Scientist: How does a binder grip a surface where acidic side chains, which are costly to pull out of water, lie beside aromatic and aliphatic ones? That is the problem at this site on the YfcL protein from Gallaecimonas.

The target sequence is: MAYQQFLDNIQTQLDDLVVTGSDDDLFASGYLQGHVSLSAGQYELEETEPQVAELKVRVKASLNKAIEAGELNPQDQALVVGLWERVSQ

The starting nanobody is: QVQLVETGGGLVQAGGSLRLSCVASGGTSGIFRMGWFRQAPGKERDFVAGILLGSDFTYYQDSVKGRFTISRDNAKNTVYLQMNSLKPEDTAVYYCKAVLDDEDDPGVEDYVWGRGTLVTVSS

Structure prediction before any mutation:
């Protein structure tokens, strides 16, 4: 799968959730979108060809760092990680 | 027993600004997210803005992005909604909501709502 198409597919799924979702869905999609966008932006500044597999590693590391910093309680962690697993297939 | 009290509502002309406050009292240590919702006459209660207390991450309904800012003052147990560039369609009762951990069922959240504060934006 092309790198940009992967990002576009994630964005489409997150946008759809915001239109029809609960406040938990708005939280989880917005929070995850921030981590994906930051990771992708930093990765794309490097002088290497971006790959989907490497982006997934970076997003997971970014989420894990936030969890270890205590940003999410267990309920919110489950929402965000679960959403990431669904949209990153 | 968490209780939420909203203040700051009122009548304002289109293009104007208001700042809403939500003061939390009681056993507030379990609150991990707070937010603002609004209910216009004849409509469902809609999400406006939220804040994650663990990191100060904020998120907004698209229609208010760039005009409204949610923030907090942890020392006062207070969450604010700064509303700028107000439009008649922003007219609603604004409610504060707190989301708490459910100790007995981690898949279920406990919610507390305030009584609301009326915002009227005239053209």
């Amino acid at each position: 799968m092309a790198y940009q198409q992967f990002l576009d597919n994630i964005q489409t799924q997150l946008d759809d959730l915001v239109v029809t979702g609960s406040d938990d869905d708005l939280f989880a999609s917005g929070y995850l979108q921030g981590h994906v966008s930051l990771s992708a932006g930093q990765y794309e500044l490097e002088e290497t060809e971006p790959q989907v597999a490497e982006l997934k590693v970076r997003v997971k590391a970014s989420l894990n760092k936030a969890i270890e910093a205590g940003e999410l309680n267990p309920q919110d962690q489950a929402l965000v990680v679960g959403l990431w697993e669904r949209v990153s297939q | 027993q968490v209780q939420l009290v909203e203040t700051g509502g009122g009548l304002v002309q289109a293009g104007g600004s208001l700042r809403l406050s939500c003061v939390a009292s009681g056993g507030t240590s379990g609150i991990f997210r707070m937010g603002w919702f609004r209910q216009a006459p004849g409509k469902e209660r809609d999400f406006v803005a939220g804040i994650l207390l663990g990191s100060d991450f904020t998120y907004y309904q698209d229609s208010v992005k760039g005009r409204f800012t949610i923030s907090r003052d942890n020392a006062k147990n207070t969450v604010y909604l700064q509303m700028n560039s107000l439009k008649p369609e922003d007219t609603a009762v604004y409610y504060c909501k707190a989301v708490l951990d459910d100790e007995d069922d981690p898949g279920v959240e406990d919610y507390v709502w305030g009584r609301g504060t009326l915002v009227t934006v005239s053209s």

Colleague: Every structure and binding effect here is predicted rather than measured. Numbering is sequential along each chain, without an antibody scheme. Initially, binder Arg33 forms salt bridges with target Asp24 and Asp76, while binder Leu52, Phe57 and Tyr59 cover the helical patch around target Phe27. Binder Phe32 and Ser55 meet the target loop carrying Glu71, Leu72 and Asn73.

Scientist: Would one expect F32N+R33H+P106L to bind less well than the starting design?

Colleague: Yes, far weaker binding is predicted. In CDR1, Phe32 originally rests against target Asn73 and Asp76, and Arg33 supplies a charge that histidine mostly lacks. Pro106 in CDR3 only grazes target Gln75. No reliable complex emerges, and the blame cannot be apportioned.

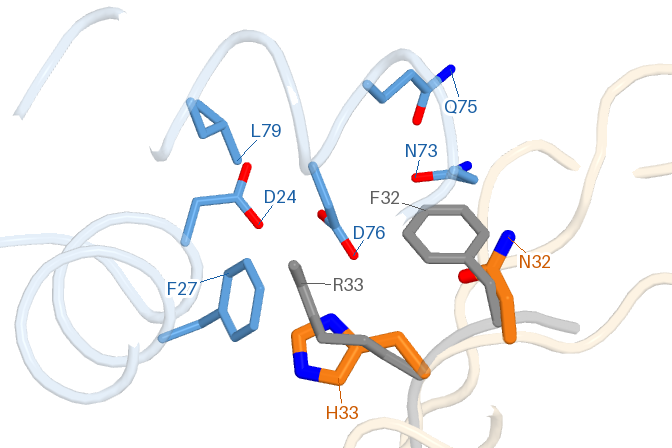
R33H and F32N are overlaid on the earlier pose near target Asp24, Asn73 and Asp76, with old side chains gray, new ones orange and target residues blue. Throughout, dashed lines are the polar contacts of just the one model drawn; the text goes by what most predictions agree on, which may be fewer bonds.

Scientist: Which way does affinity move with F32V alone?

Colleague: Sharply downward, in the prediction. The binder has no dependable placement. Valine is still hydrophobic, so the ring's reach toward target Asn73 and Asp76 probably matters.

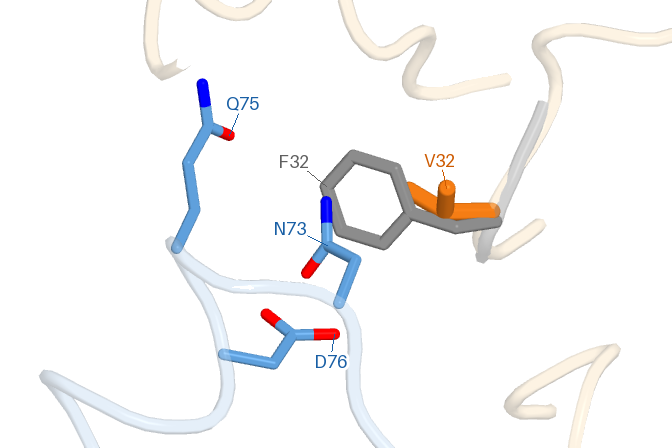
F32V is overlaid on the earlier pose beside target Asn73, Gln75 and Asp76.

Scientist: Is binding diminished with F32P+R33K+S55L?

Colleague: Yes, predicted binding is greatly diminished. Proline removes the ring, lysine keeps the charge without arginine's broad hydrogen-bonding group, and leucine replaces the serine beside target Glu71. Without a credible complex, these effects stay entangled.

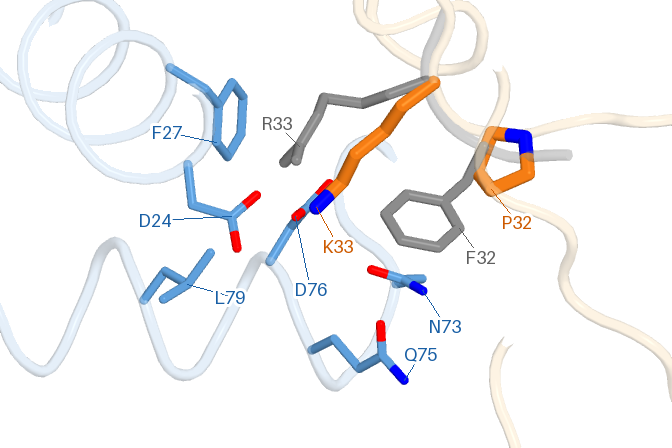
R33K and F32P are superimposed on the earlier pose near target Asp24, Phe27 and Asp76.

Scientist: Hypothetically, would R33M alone make binding worse or better?

Colleague: Far worse, as modelled, with no settled binding position. Methionine could conceivably lie against target Phe27 as arginine does, but cannot form its salt bridges to Asp24 and Asp76. Those pairings appear to anchor the binder.

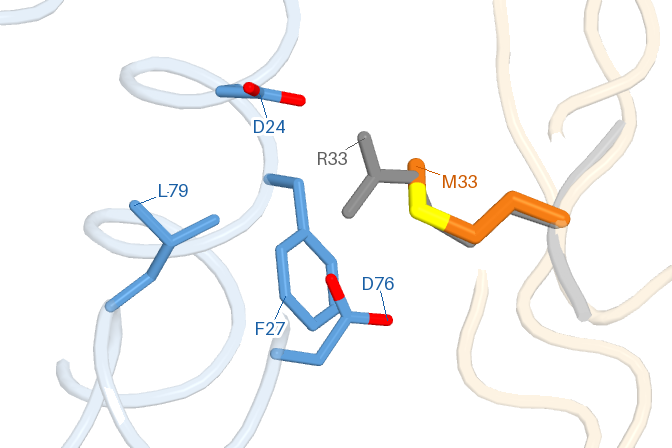
R33M is superimposed on the earlier pose among target Asp24, Phe27 and Asp76.

Scientist: Does binding rise after S55Q?

Colleague: Yes, predicted binding rises, making this the running best. Both side chains at this CDR2 position touch target Glu71, though the longer glutamine may cover it better. Binder Phe32 trades target Asp76 for Leu72, and the hydrogen bond to target Asn73 passes from binder Asp101 to the Leu100 backbone.

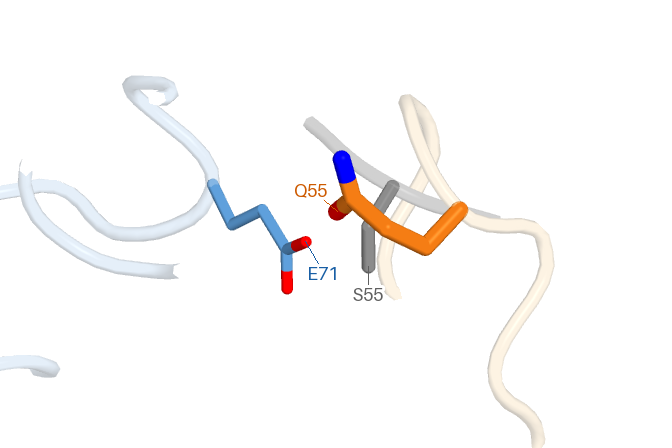
S55Q is shown beside target Glu71.

Scientist: Is the interaction likely to be reinforced by F32Y?

Colleague: No, it is predicted to be undermined. Tyrosine keeps contact with target Asn73 but leaves Leu72, and binder Leu100 loses its hydrogen bond. Accommodating the added hydroxyl may disturb the fit against this loop.

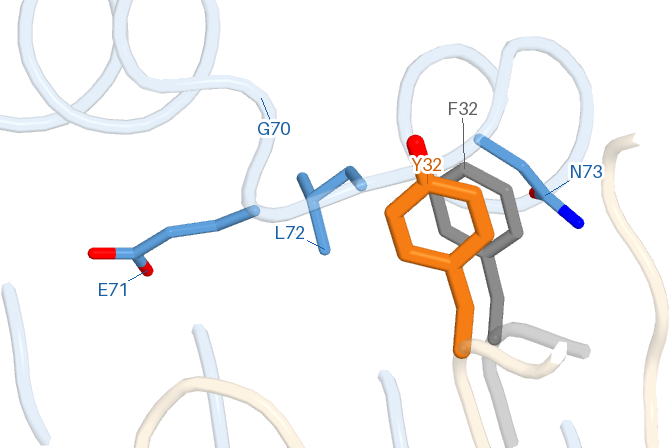
F32Y is shown with target Glu71, Leu72 and Asn73.

Scientist: Would one expect L52R to bind less well than the running best?

Colleague: Yes, much weaker binding is predicted. Leu52 in CDR2 nestles among target Phe27, Tyr31 and Leu72, while the arginine design finds no convincing placement. Even on an acidic target, a positive charge probably suits this greasy patch poorly.

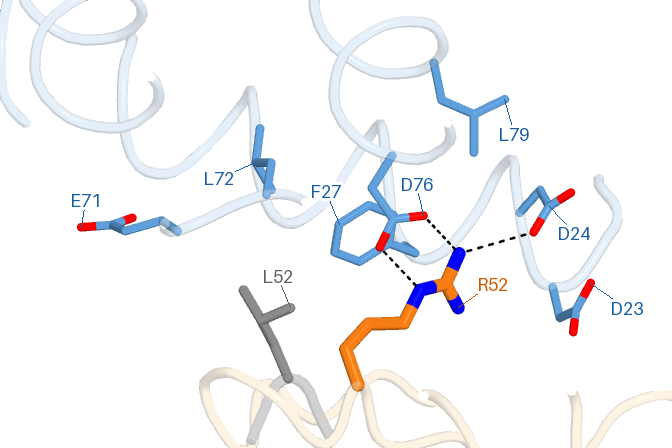
L52R is shown with target Asp24, Phe27, Leu72 and Asp76.

Scientist: Which direction does affinity take with F32Y+L52F+Y59H?

Colleague: Steeply downward, by the prediction. Besides the hydroxyl at binder position 32, phenylalanine may crowd Leu52's niche, and histidine may cover target Leu26 and Phe27 less well than Tyr59. The complex is too uncertain to confirm either idea.

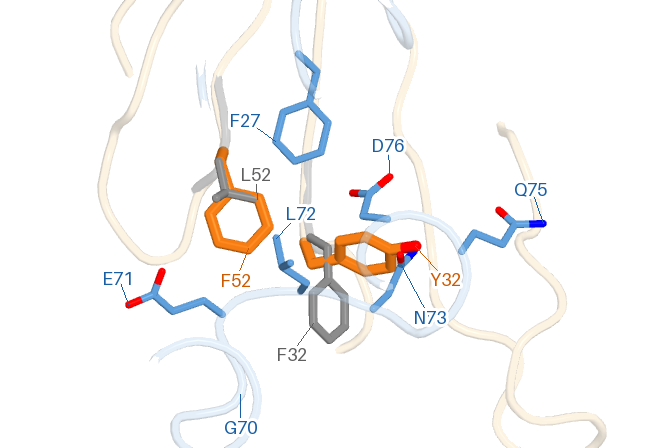
L52F and F32Y are laid onto the earlier pose near target Phe27, Leu72 and Asn73.

Scientist: Does F32Y+Q55S+D102N diminish binding?

Colleague: Yes, severely in the model, leaving no trustworthy arrangement. It repeats the tyrosine and reverses the helpful substitution beside target Glu71. Asp102 in CDR3 has no lasting target contact beforehand, so its part is unclear.

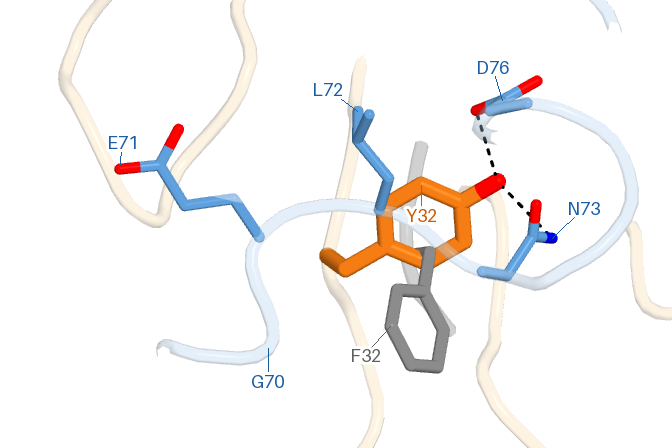
F32Y appears with target Leu72, Asn73 and Asp76.

Scientist: Would Q55I make this a worse binder or a better one?

Colleague: Better, as computed, and it becomes the running best. Isoleucine lies against target Glu71 just as glutamine does, so the contacts alone do not explain the gain. Its hydrocarbon may suit the nonpolar stem of that glutamate.

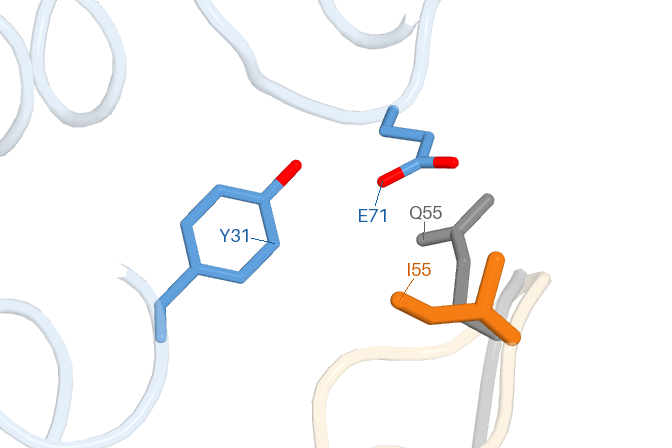
Q55I appears with target Tyr31 and Glu71.

Scientist: Can you determine whether binding rises after F32Y+E103P+G107F?

Colleague: Predicted binding falls a long way. Tyr32 hydrogen-bonds to target Asn73 and touches Asp76, but gives up Glu71 and Leu72. In CDR3, Pro103 loses glutamate's contact with target Pro74, and Phe107 merely brushes target Gln75. Binder Leu52 and Leu100 also release the target loop, so the new bond apparently cannot repay the losses.

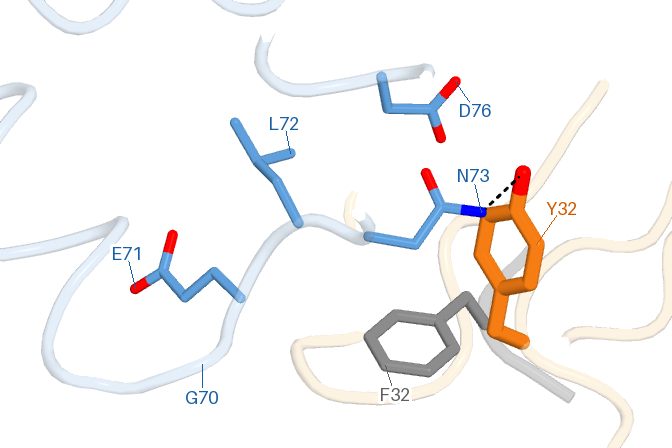
F32Y is drawn near target Glu71, Leu72, Asn73 and Asp76.

Scientist: Is F32Y+I55T+D110I likely to reinforce the interaction?

Colleague: No, the prediction has it badly undermined, with no clear binding geometry. Alongside the tyrosine, threonine offers target Glu71 less hydrocarbon. Asp110 in CDR3 scarcely reaches target Gln75, though replacing it might reshape the binder loop.

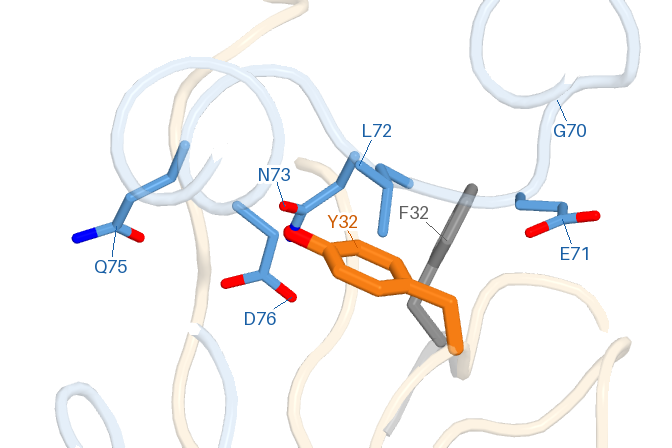
F32Y is laid onto the earlier pose by target Glu71, Asn73 and Gln75.

Scientist: With Ile55 in place, would one expect F32Y alone to bind less well?

Colleague: Yes, far weaker binding is predicted. Tyr32 retains target Leu72 and Asn73 but loses Glu71. Binder Leu52 parts from target Leu72, and hydrogen bonds vanish from binder Gln61 to target Gly21 and binder Leu100 to target Asn73. One hydroxyl seems to unsettle distant contacts.

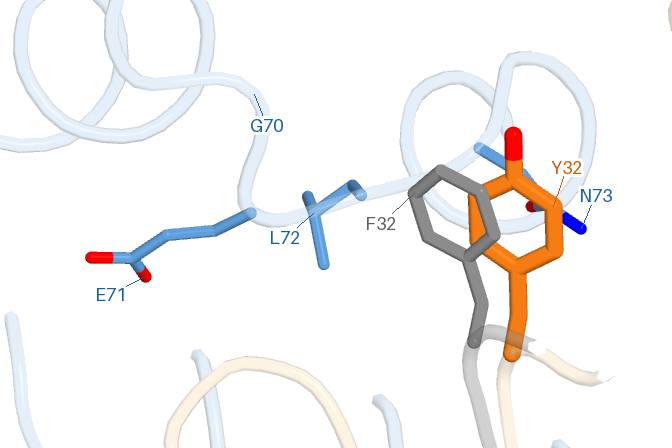
F32Y is drawn against target Gly70, Glu71, Leu72 and Asn73.

Scientist: Where does affinity move with V108T?

Colleague: Predicted affinity stays about level, and the running best stands. Neither side chain at this CDR3 position holds a target contact, which may explain the tolerance.

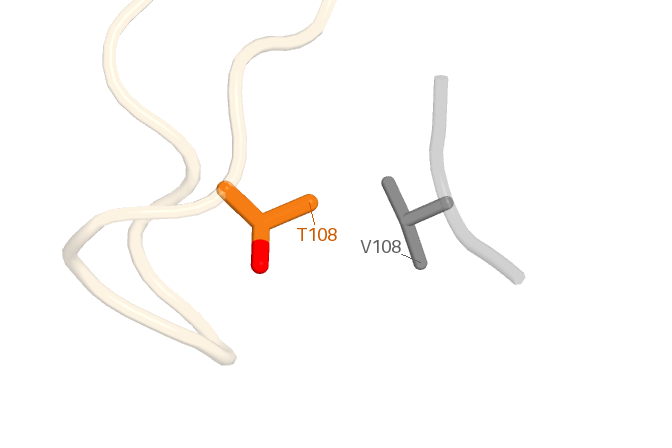
V108T is shown with the old binder overlaid on the new pose and no target residue close enough to draw.

Scientist: Is binding diminished in the F32Y+V99K+E109S design?

Colleague: No, it is predicted to be enhanced, and all three substitutions carry forward. In CDR3, Val99 hardly meets target Asn73, whereas Lys99 forms a salt bridge with target Asp24. Ser109 skims target Gln75 and removes a negative charge that has no stable partner. Tyr32 sits on target Asn73 and Asp76, leaving Glu71 and Leu72.

Binder Arg33 gains packing on target Asp76, and binder Tyr59 on target Asp23. Meanwhile, binder Lys97 loses its salt bridge to that Asp23, and binder Leu52 and Leu100 release the target loop. Better charge matching plausibly outweighs these losses, but no single substitution can take the credit.

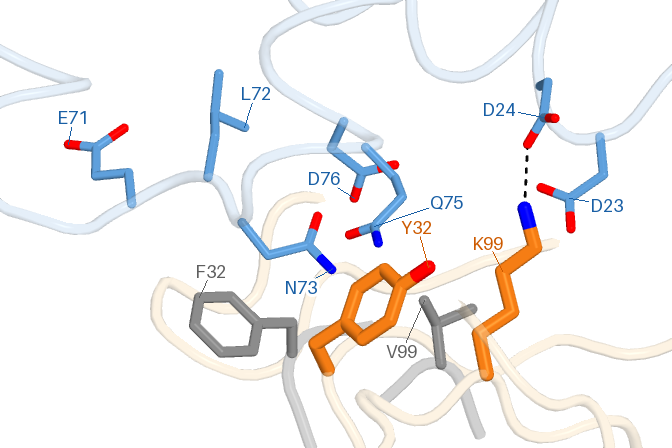
F32Y and V99K appear near target Asp23, Asp24, Asn73 and Asp76.

Scientist: Is the interaction likely to be reinforced by G54S+G107F+V108T?

Colleague: Yes, it is predicted to be reinforced, giving a new running best. Unlike glycine, Ser54 in CDR2 touches target Glu71 and hydrogen-bonds to its backbone. Phe107 rests on target Pro74, where Gly107 only grazes Gln75. Binder position 108 brushes target Gln75 before and after. The new bond and ring contact are plausible contributors, though neither is isolated.

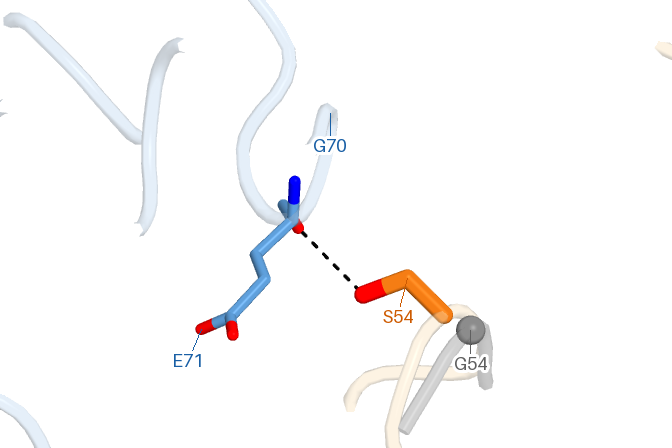
G54S appears beside target Gly70 and Glu71.

Scientist: Which design is best overall?

Colleague: That last one, with F32Y+G54S+S55I+V99K+G107F+V108T+E109S, is predicted to bind far better than the start, in a confidently modelled complex.

Its sequence is: QVQLVETGGGLVQAGGSLRLSCVASGGTSGIYRMGWFRQAPGKERDFVAGILLSIDFTYYQDSVKGRFTISRDNAKNTVYLQMNSLKPEDTAVYYCKAKLDDEDDPFTSDYVWGRGTLVTVSS

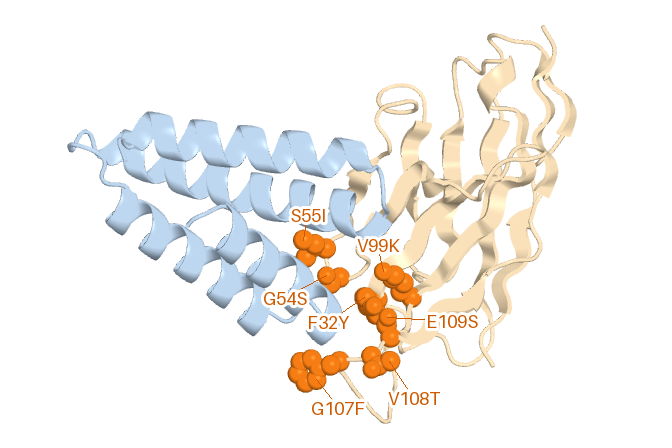
The whole final complex shows the target in pale blue, the binder in pale orange and side chains differing from the start as orange spheres.

Scientist: So what does this target want from a binder?

Colleague: The predictions favor positive charge facing target Asp23, Asp24 and Asp76, supplied by binder Arg33 with support from Lys99. They favor a hydrophobic cover around target Phe27, formed by binder Leu52, Phe57 and Tyr59, with framework Phe37 and Phe47 alongside. Against target Glu71, binder position 55 does better with isoleucine than with glutamine or serine. A small hydrogen-bonding residue at 54 and a ring at 107 accompany a further gain.

They argue against removing Arg33's charge, putting arginine at 52 or shrinking the ring at 32. Phenylalanine is the safer ring there: tyrosine loses on its own and enters an improved design only together with V99K+E109S.